# Side-chain swaps in a nanobody against a putative zinc ribbon protein

The binder covers a surface made of a loop near the target's N-terminus and a largely helical stretch near its C-terminus, where hydrophobic side chains lie among polar and charged ones. The target is a bacterial putative zinc ribbon domain-containing protein, or possibly one domain of it. All structures and outcomes described here are computed predictions, and none comes from experiment.

Target sequence: MDFQPPKGPFCQSCAMPLEKAEDAGTNADGCGSQEYCRFCFQGGAFTDPIISMEQMIARVSGIMVARLGMPEGQAGQIARTFVPRLKRWRTE

Starting nanobody: EVQLVESGGGVVQPGGSLRLSCAASGSIERPYLMAWYRQAPGKQRELVALILDRGPPASADSVKGRFTISRVNAKDTVYLQMNSLRPEDTALYYCYMVAKVRGRPRNYWGQGTLVTVSS

Co-folded model of the target and the binder:
Amino acid sequence: MDFQPPKGPFCQSCAMPLEKAEDAGTNADGCGSQEYCRFCFQGGAFTDPIISMEQMIARVSGIMVARLGMPEGQAGQIARTFVPRLKRWRTE
Amino acid sequence: EVQLVESGGGVVQPGGSLRLSCAASGSIERPYLMAWYRQAPGKQRELVALILDRGPPASADSVKGRFTISRVNAKDTVYLQMNSLRPEDTALYYCYMVAKVRGRPRNYWGQGTLVTVSS
């Protein structure tokens, strides 16, 4: 298993901060993902491949409230602004 | 005792430009997110633009194509470049930051800097 640190500072699916090697997901070969967290990406595939962007926005908003202490309205506003710009969700 | 201090506000004619700055002071382990908000008289405070730590900038739809948030790496300073200003952009502009401080995520607001676009 390759424990190289993640390439980006945030998961490109859910924006989870990637601070440690164990935060990273795994590629098909078992090496650590450079772009996705362990909750979103395992074995070279997204763990929830059918989730919609709107559902991910709601999930990210809830995490920001619970983990970062943001008010709900503010967290939703921020999530709607940046989630569409993450690699998983942006179009071209 | 992290503090955010905004600067660069002022009076400008429609179509003009301004650049706002927000400097963070104090011990910050990691600035997860920095953003600009604004509040016009009689209106709710609204998100204008945000940037994740070492991430791409994102602007709200209301200012897309006109306002750009930016940040210099290794600095705890963000900027808001405001172009093609309109009277409806008149507002108090606030800097906002979520950062890891003493091992925990914490939220900070600046005092605001006033931008007036007079017709």
């Amino acid at each position: 298993m390759d424990f190289q640190p993640p390439k980006g500072p945030f998961c490109q699916s859910c924006a989870m901060p990637l601070e440690k090697a164990e935060d990273a997901g795994t590629n098909a070969d078992g090496c650590g993902s450079q772009e996705y967290c362990r909750f979103c990406f395992q074995g070279g595939a997204f763990t929830d491949p059918i989730i919609s962007m709107e559902q991910m926005i709601a999930r990210v908003s809830g995490i920001m409230v619970a983990r970062l202490g943001m008010p709900e309205g503010q967290a939703g506003q921020i999530a709607r602004t940046f989630v569409p710009r993450l690699k998983r969700w942006r179009t071209e | 005792e992290v503090q955010l201090v905004e600067s660069g506000g002022g009076v400008v004619q429609p179509g003009g430009s301004l650049r706002l700055s927000c400097a963070a002071s104090g011990s910050i382990e990691r600035p997860y997110l920095m953003a600009w908000y604004r509040q016009a008289p009689g209106k709710q405070r609204e998100l204008v633009a945000l940037i994740l730590d070492r991430g791409p900038p994102a602007s709200a739809d209301s200012v897309k194509g006109r306002f750009t948030i930016s940040r210099v790496n290794a600095k705890d300073t963000v900027y808001l470049q405001m172009n093609s200003l309109r009277p409806e952009d008149t507002a108090l502009y606030y800097c906002y930051m979520v950062a890891k401080v003493r091992g925990r995520p914490r939220n900070y607001w600046g005092q605001g800097t006033l931008v007036t676009v007079s017709s």

Residues are numbered sequentially along each chain, without an antibody numbering scheme. Each mutant is made from the running best, initially the starting nanobody, and compared with it.

## CDR2 and CDR1 beside the N-terminal loop

Modelling L52F, in CDR2, suggests essentially unchanged binding. Leucine rests against target F10 and F82, while phenylalanine keeps F82 and trades F10 for M64 and I78. The ring suits this hydrophobic patch, but binder Y32 loses target P17 and E19, which may offset any gain. The swap is not kept.

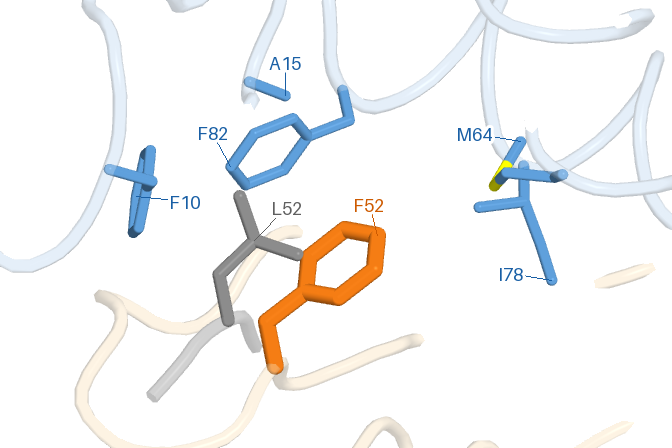
L52F near target F10, M64, I78 and F82, with the old side chain gray, the new one orange and target residues blue. In every panel, a dashed line is a polar contact in that particular model; a bond that most other predictions lack is treated as absent in the text.

In the R30K mutant, the predicted hold on the target is about the same. This CDR1 arginine forms a salt bridge with target E19 and a hydrogen bond to the P9 backbone. Lysine keeps only the salt bridge, so the backbone bond appears dispensable. The running best retains R30.

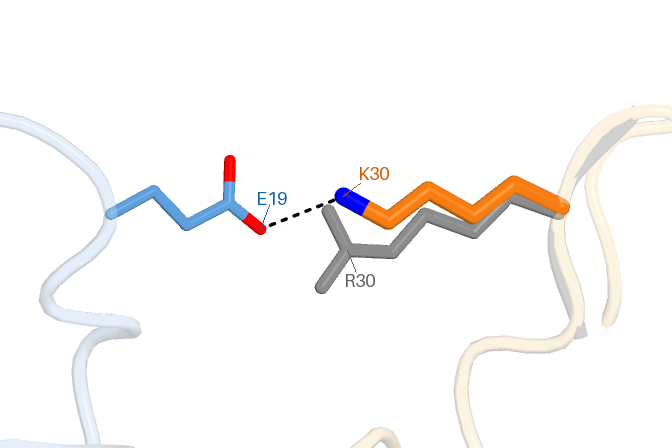
R30K beside target E19, with the old binder laid onto the new pose.

## The face around target Q74, I78 and F82

With Y96G in CDR3, the binder is expected to bind far more loosely. Tyrosine lies against target Q74 and hydrogen-bonds to it. Glycine has no side chain for either role, and the mutant cannot be placed reliably on the target.

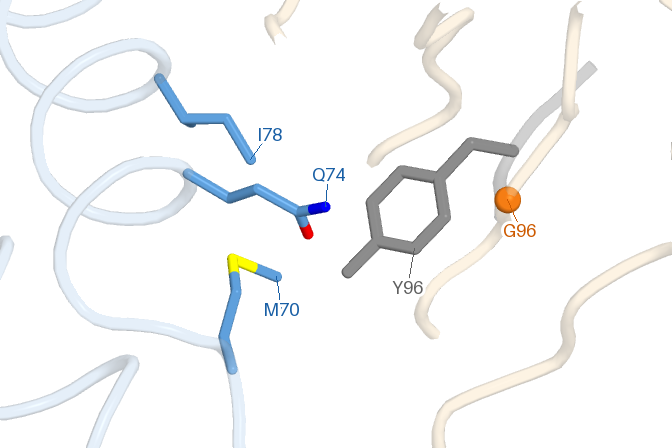
Y96G near target M70, Q74 and I78.

Introduced into CDR1, L33Q is a large setback for predicted binding. Leucine touches target I78, whereas the glutamine mutant has no dependable modelled pose. A polar amide is probably a poor partner for this hydrocarbon surface.

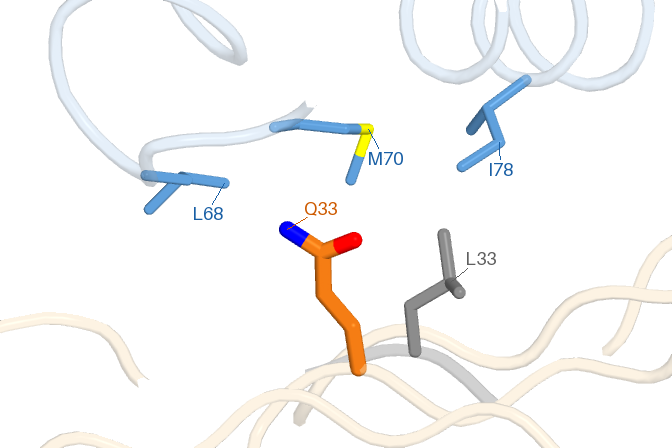
L33Q near target L68, M70 and I78.

L52E is predicted to strongly disfavor complex formation. The leucine contacts with target F10 and F82 give way to an uncertain binding arrangement. Since phenylalanine is tolerated here, the likely problem is the cost of burying a carboxylate against aromatic rings.

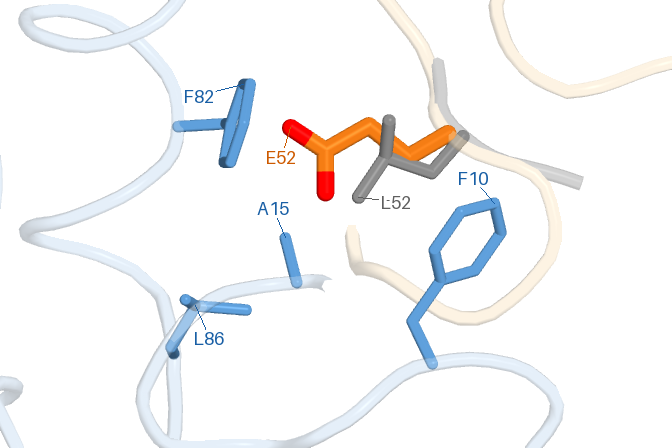
L52E near target F10, A15, F82 and L86, with the mutant laid onto the earlier design's pose.

Judged against the running best, the L50Y mutant's computed hold is looser. Tyrosine keeps this CDR2 leucine's contacts with target I78, T81 and F82, and adds hydrogen bonds to T81 and the F82 backbone. However, binder framework residue L47 loses I78 and T81. The larger ring may disturb neighboring packing more than its new bonds repay.

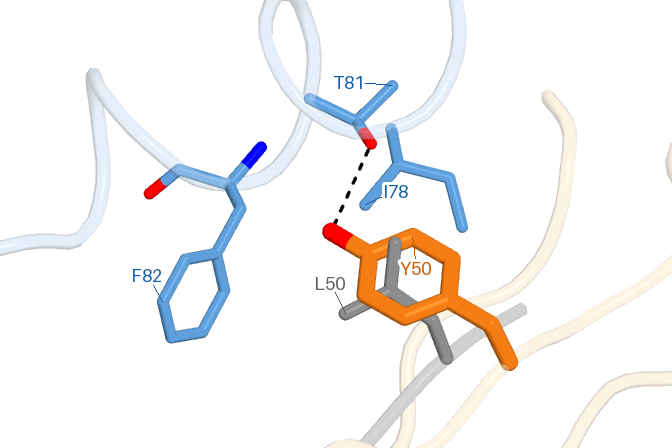
L50Y against target I78, T81 and F82.

Modelling Y96A suggests much poorer binding. As with glycine, no trustworthy pose emerges, and a methyl group apparently cannot replace tyrosine's interaction with target Q74. None of these swaps is kept, so the starting nanobody remains the running best.

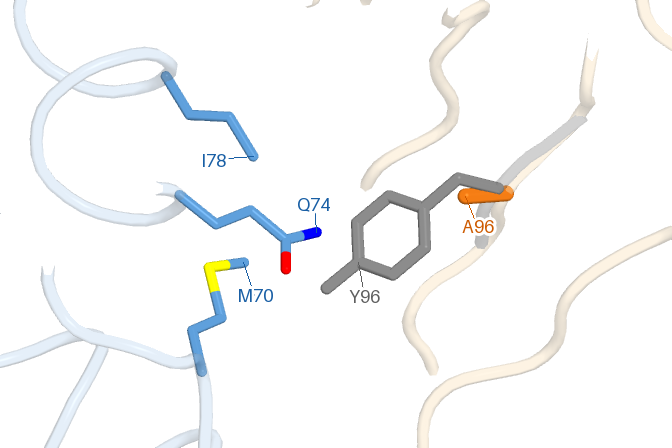
Y96A near target M70, Q74 and I78, with the mutant laid onto the earlier design's pose.

## Along the CDR1 and CDR2 loops

In the P31I mutant, the predicted hold is stronger, and it becomes the running best. Neither side chain at this CDR1 position touches the target steadily. Elsewhere, binder L33 gains target M70 and binder R54 bonds to the L18 backbone, while binder Y32 loses P17 and E19, and binder L52 loses F10. Removing proline's constraint may let the loop settle differently, though the contacts do not establish the cause.

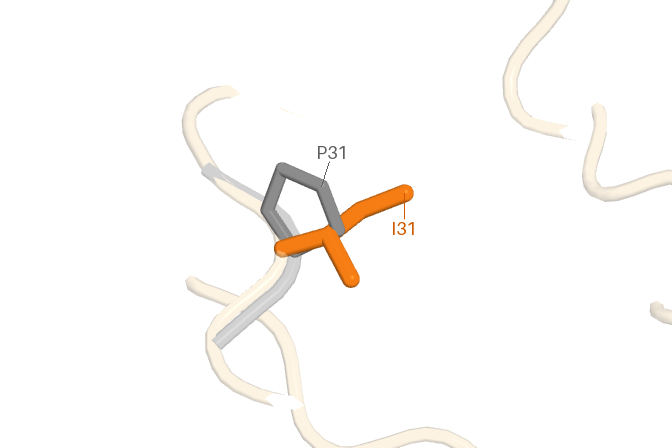
P31I, with the old binder laid onto the new pose and no target residue close enough to draw.

With R54N in CDR2, the binder is expected to bind more loosely, and the swap is dropped. Arginine lies along target P9 and E19 and hydrogen-bonds to the L18 backbone. Asparagine retains only P9, presumably lacking the reach and charge that suit this acidic spot.

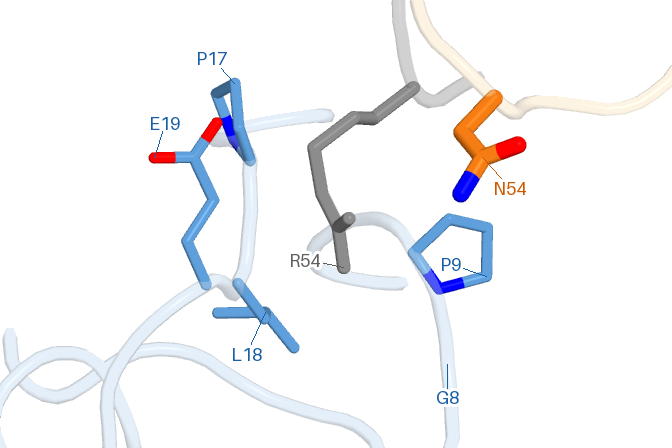
R54N near target P9, P17, L18 and E19.

Introduced into the running best, L33K is a major setback for predicted binding and is discarded. Leucine now contacts both target M70 and I78, while the lysine mutant has no convincing pose. Together with the glutamine result, this suggests that the position needs a nonpolar side chain.

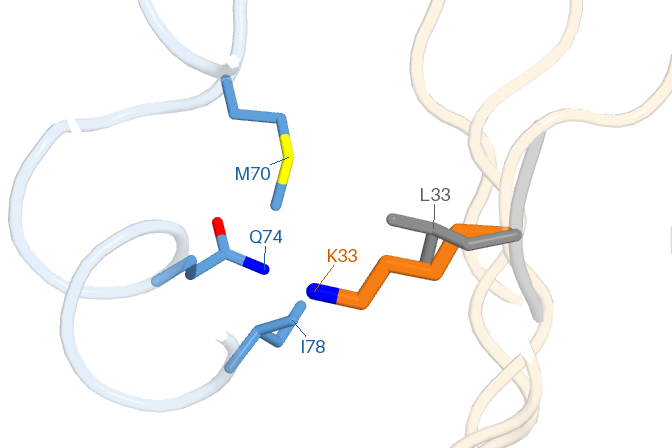
L33K near target M70, Q74 and I78, with the mutant laid onto the earlier design's pose.

P57A is predicted to favor complex formation and is carried forward. Neither proline nor alanine at this CDR2 position makes a lasting target contact. Binder R54 exchanges its P9 and L18 contacts for a salt bridge with target E19, and binder D53 no longer sits near that like charge. Binder P56 also gains target A15, and framework Y37 bonds to target Q74. The benefit is probably indirect, through a resettled loop.

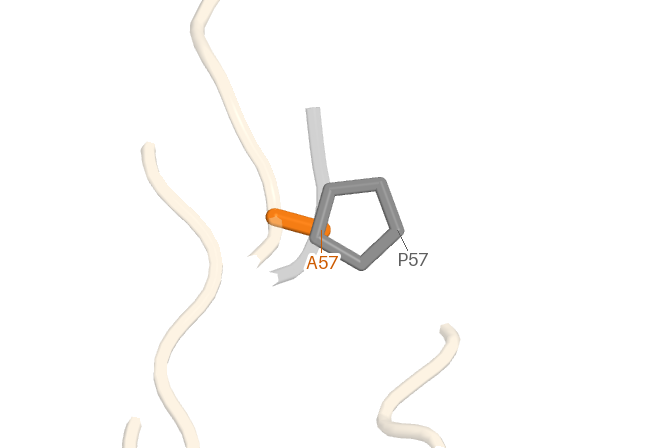
P57A, with no target residue close enough to draw.

Judged against the running best, the double mutant carrying L52F and D53S has a firmer predicted hold, and both swaps are kept. L52 touches only target F82, whereas F52 spans M64, I78 and F82. Position 53 has no steady contact before or after, but serine removes a negative charge from a loop that approaches target E19. Neither swap can take the credit, because D53S is never tried alone and L52F alone is neutral in the starting design.

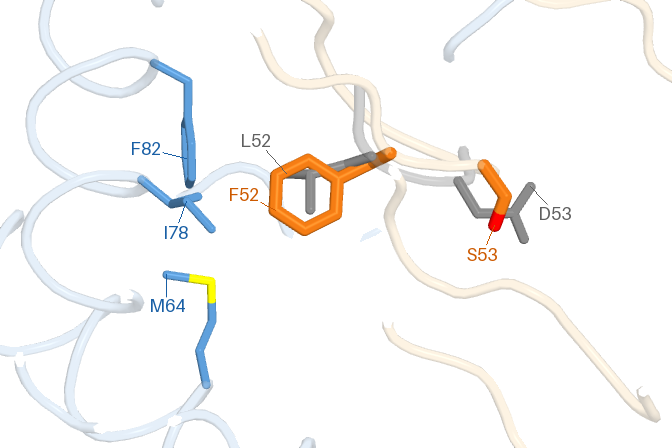
L52F and D53S near target M64, I78 and F82.

## CDR3 beside target L68 to Q74

Modelling Y96D suggests roughly unchanged binding, so tyrosine stays. Aspartate gives up the ring's packing but keeps a hydrogen bond to target Q74, which binder N107 now also bonds. Given the glycine and alanine results, a polar partner for Q74 may matter more than bulk, although those mutants come from an earlier design.

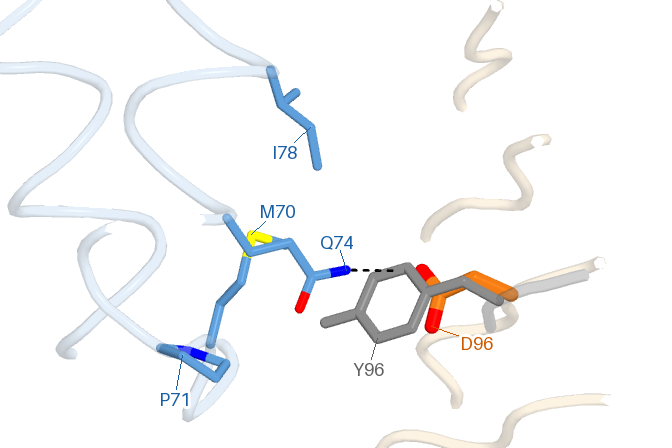
Y96D near target M70, P71, Q74 and I78.

In the N107G mutant, the computed hold is about the same, and the running best stands. Asparagine hydrogen-bonds to the target backbone at L68 and G69, while glycine makes no steady contact. These bonds seem to add little, perhaps because water satisfies the same groups.

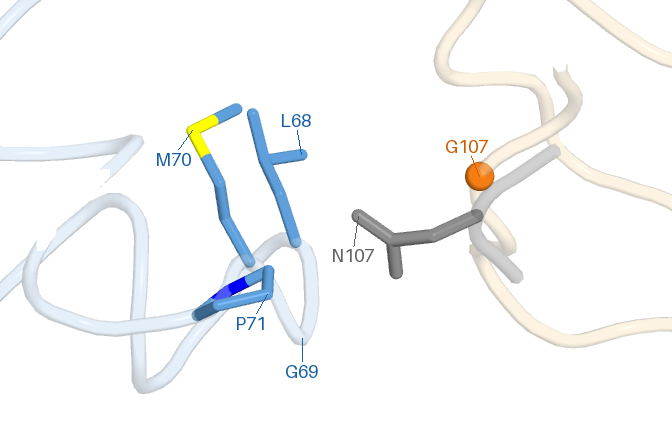
N107G near target L68, G69, M70 and P71.

## CDR2 and CDR3 across the site

With F52V, the binder is expected to bind much more loosely, so phenylalanine stays. Valine keeps target F82 but loses M64 and I78, and binder R54 parts from target P17 and E19. Although hydrophobic, valine seems too short to fill the patch and support the surrounding loop.

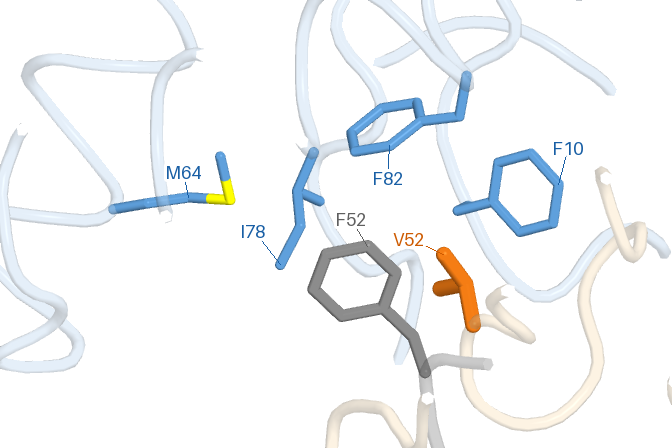
F52V near target F10, M64, I78 and F82.

Introduced into the running best, R54T is a large setback for predicted binding and is dropped. Arginine lies against target P17 and E19 and forms a salt bridge with E19, while threonine only grazes P9 and E19. Binder L50 also loses target F82, and binder F52 loses M64. As with asparagine, a short neutral side chain appears unable to secure this edge.

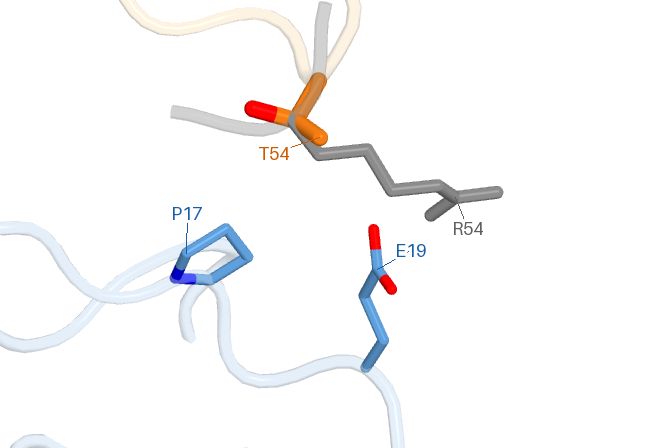
R54T near target P17 and E19.

N107W is predicted to disfavor complex formation and is not kept. Tryptophan replaces the backbone bonds to target L68 and G69 with packing against G69 and P71. Since glycine loses those bonds without penalty, the more plausible cause is awkward bulk against this target loop.

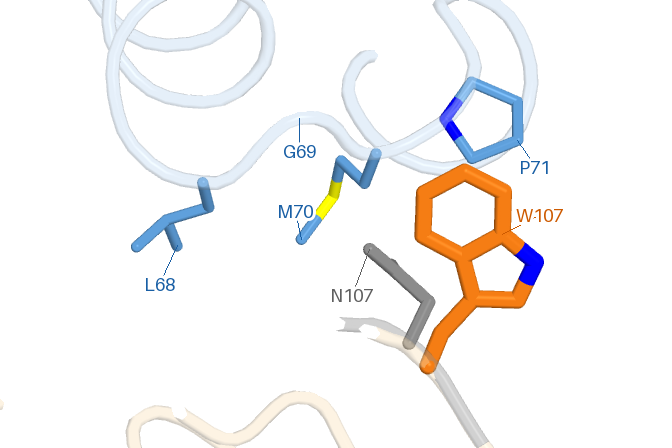
N107W near target L68, G69, M70 and P71.

Judged against the running best, the P56F mutant's computed hold is far looser, so proline stays. This CDR2 proline nestles against target F10, A15 and F82, and phenylalanine exchanges A15 for R85. Binder F52 loses target M64 and I78, and binder Y37 loses its bond to Q74. The large ring, or the loss of proline's rigidity, may shift the loop out of its fit.

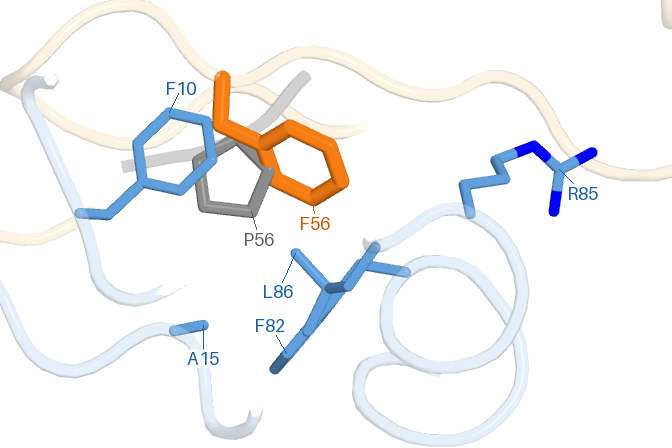
P56F near target F10, A15, F82, R85 and L86.

## The whole interface

The best design overall carries P31I, L52F, D53S and P57A. It is predicted to bind far better than the starting nanobody, and its interface is modelled with confidence.

Final nanobody: EVQLVESGGGVVQPGGSLRLSCAASGSIERIYLMAWYRQAPGKQRELVALIFSRGPAASADSVKGRFTISRVNAKDTVYLQMNSLRPEDTALYYCYMVAKVRGRPRNYWGQGTLVTVSS

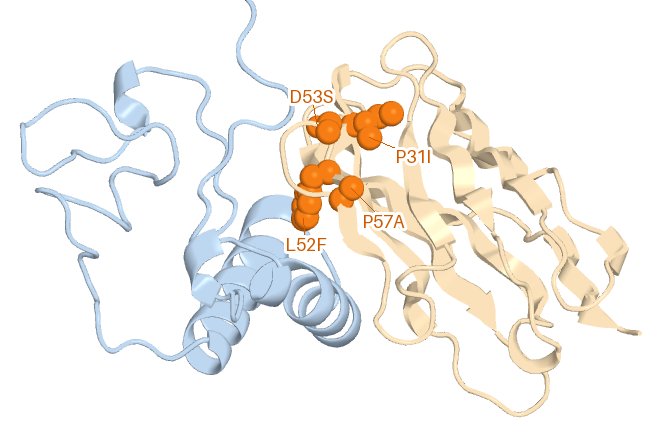
The final complex, with the target pale blue, the binder pale orange and the side chains that differ from the start as orange spheres.

The predictions favor close hydrophobic cover over target F10, M64, M70, I78 and F82. On the binder, this means leucine at 33 and 50, compact proline at 56, and a sizeable hydrophobic residue at 52, phenylalanine in the best design. Binder L47 extends the cover to target Q77 and T81, though it is never varied.

Around this core, the predictions favor arginine at binder 54 and accept arginine or lysine at 30, both facing target E19. Binder 96 appears to need a hydrogen-bonding partner for target Q74, with tyrosine and aspartate both serving. Replacing the non-contacting prolines at 31 and 57 with isoleucine and alanine is also favored.

They weigh against polar or charged side chains at binder 33, glutamate or valine at 52, short neutral residues at 54, and glycine or alanine at 96. They also disfavor the aromatic swaps at 50, 56 and 107, where new contacts come with weaker predicted binding.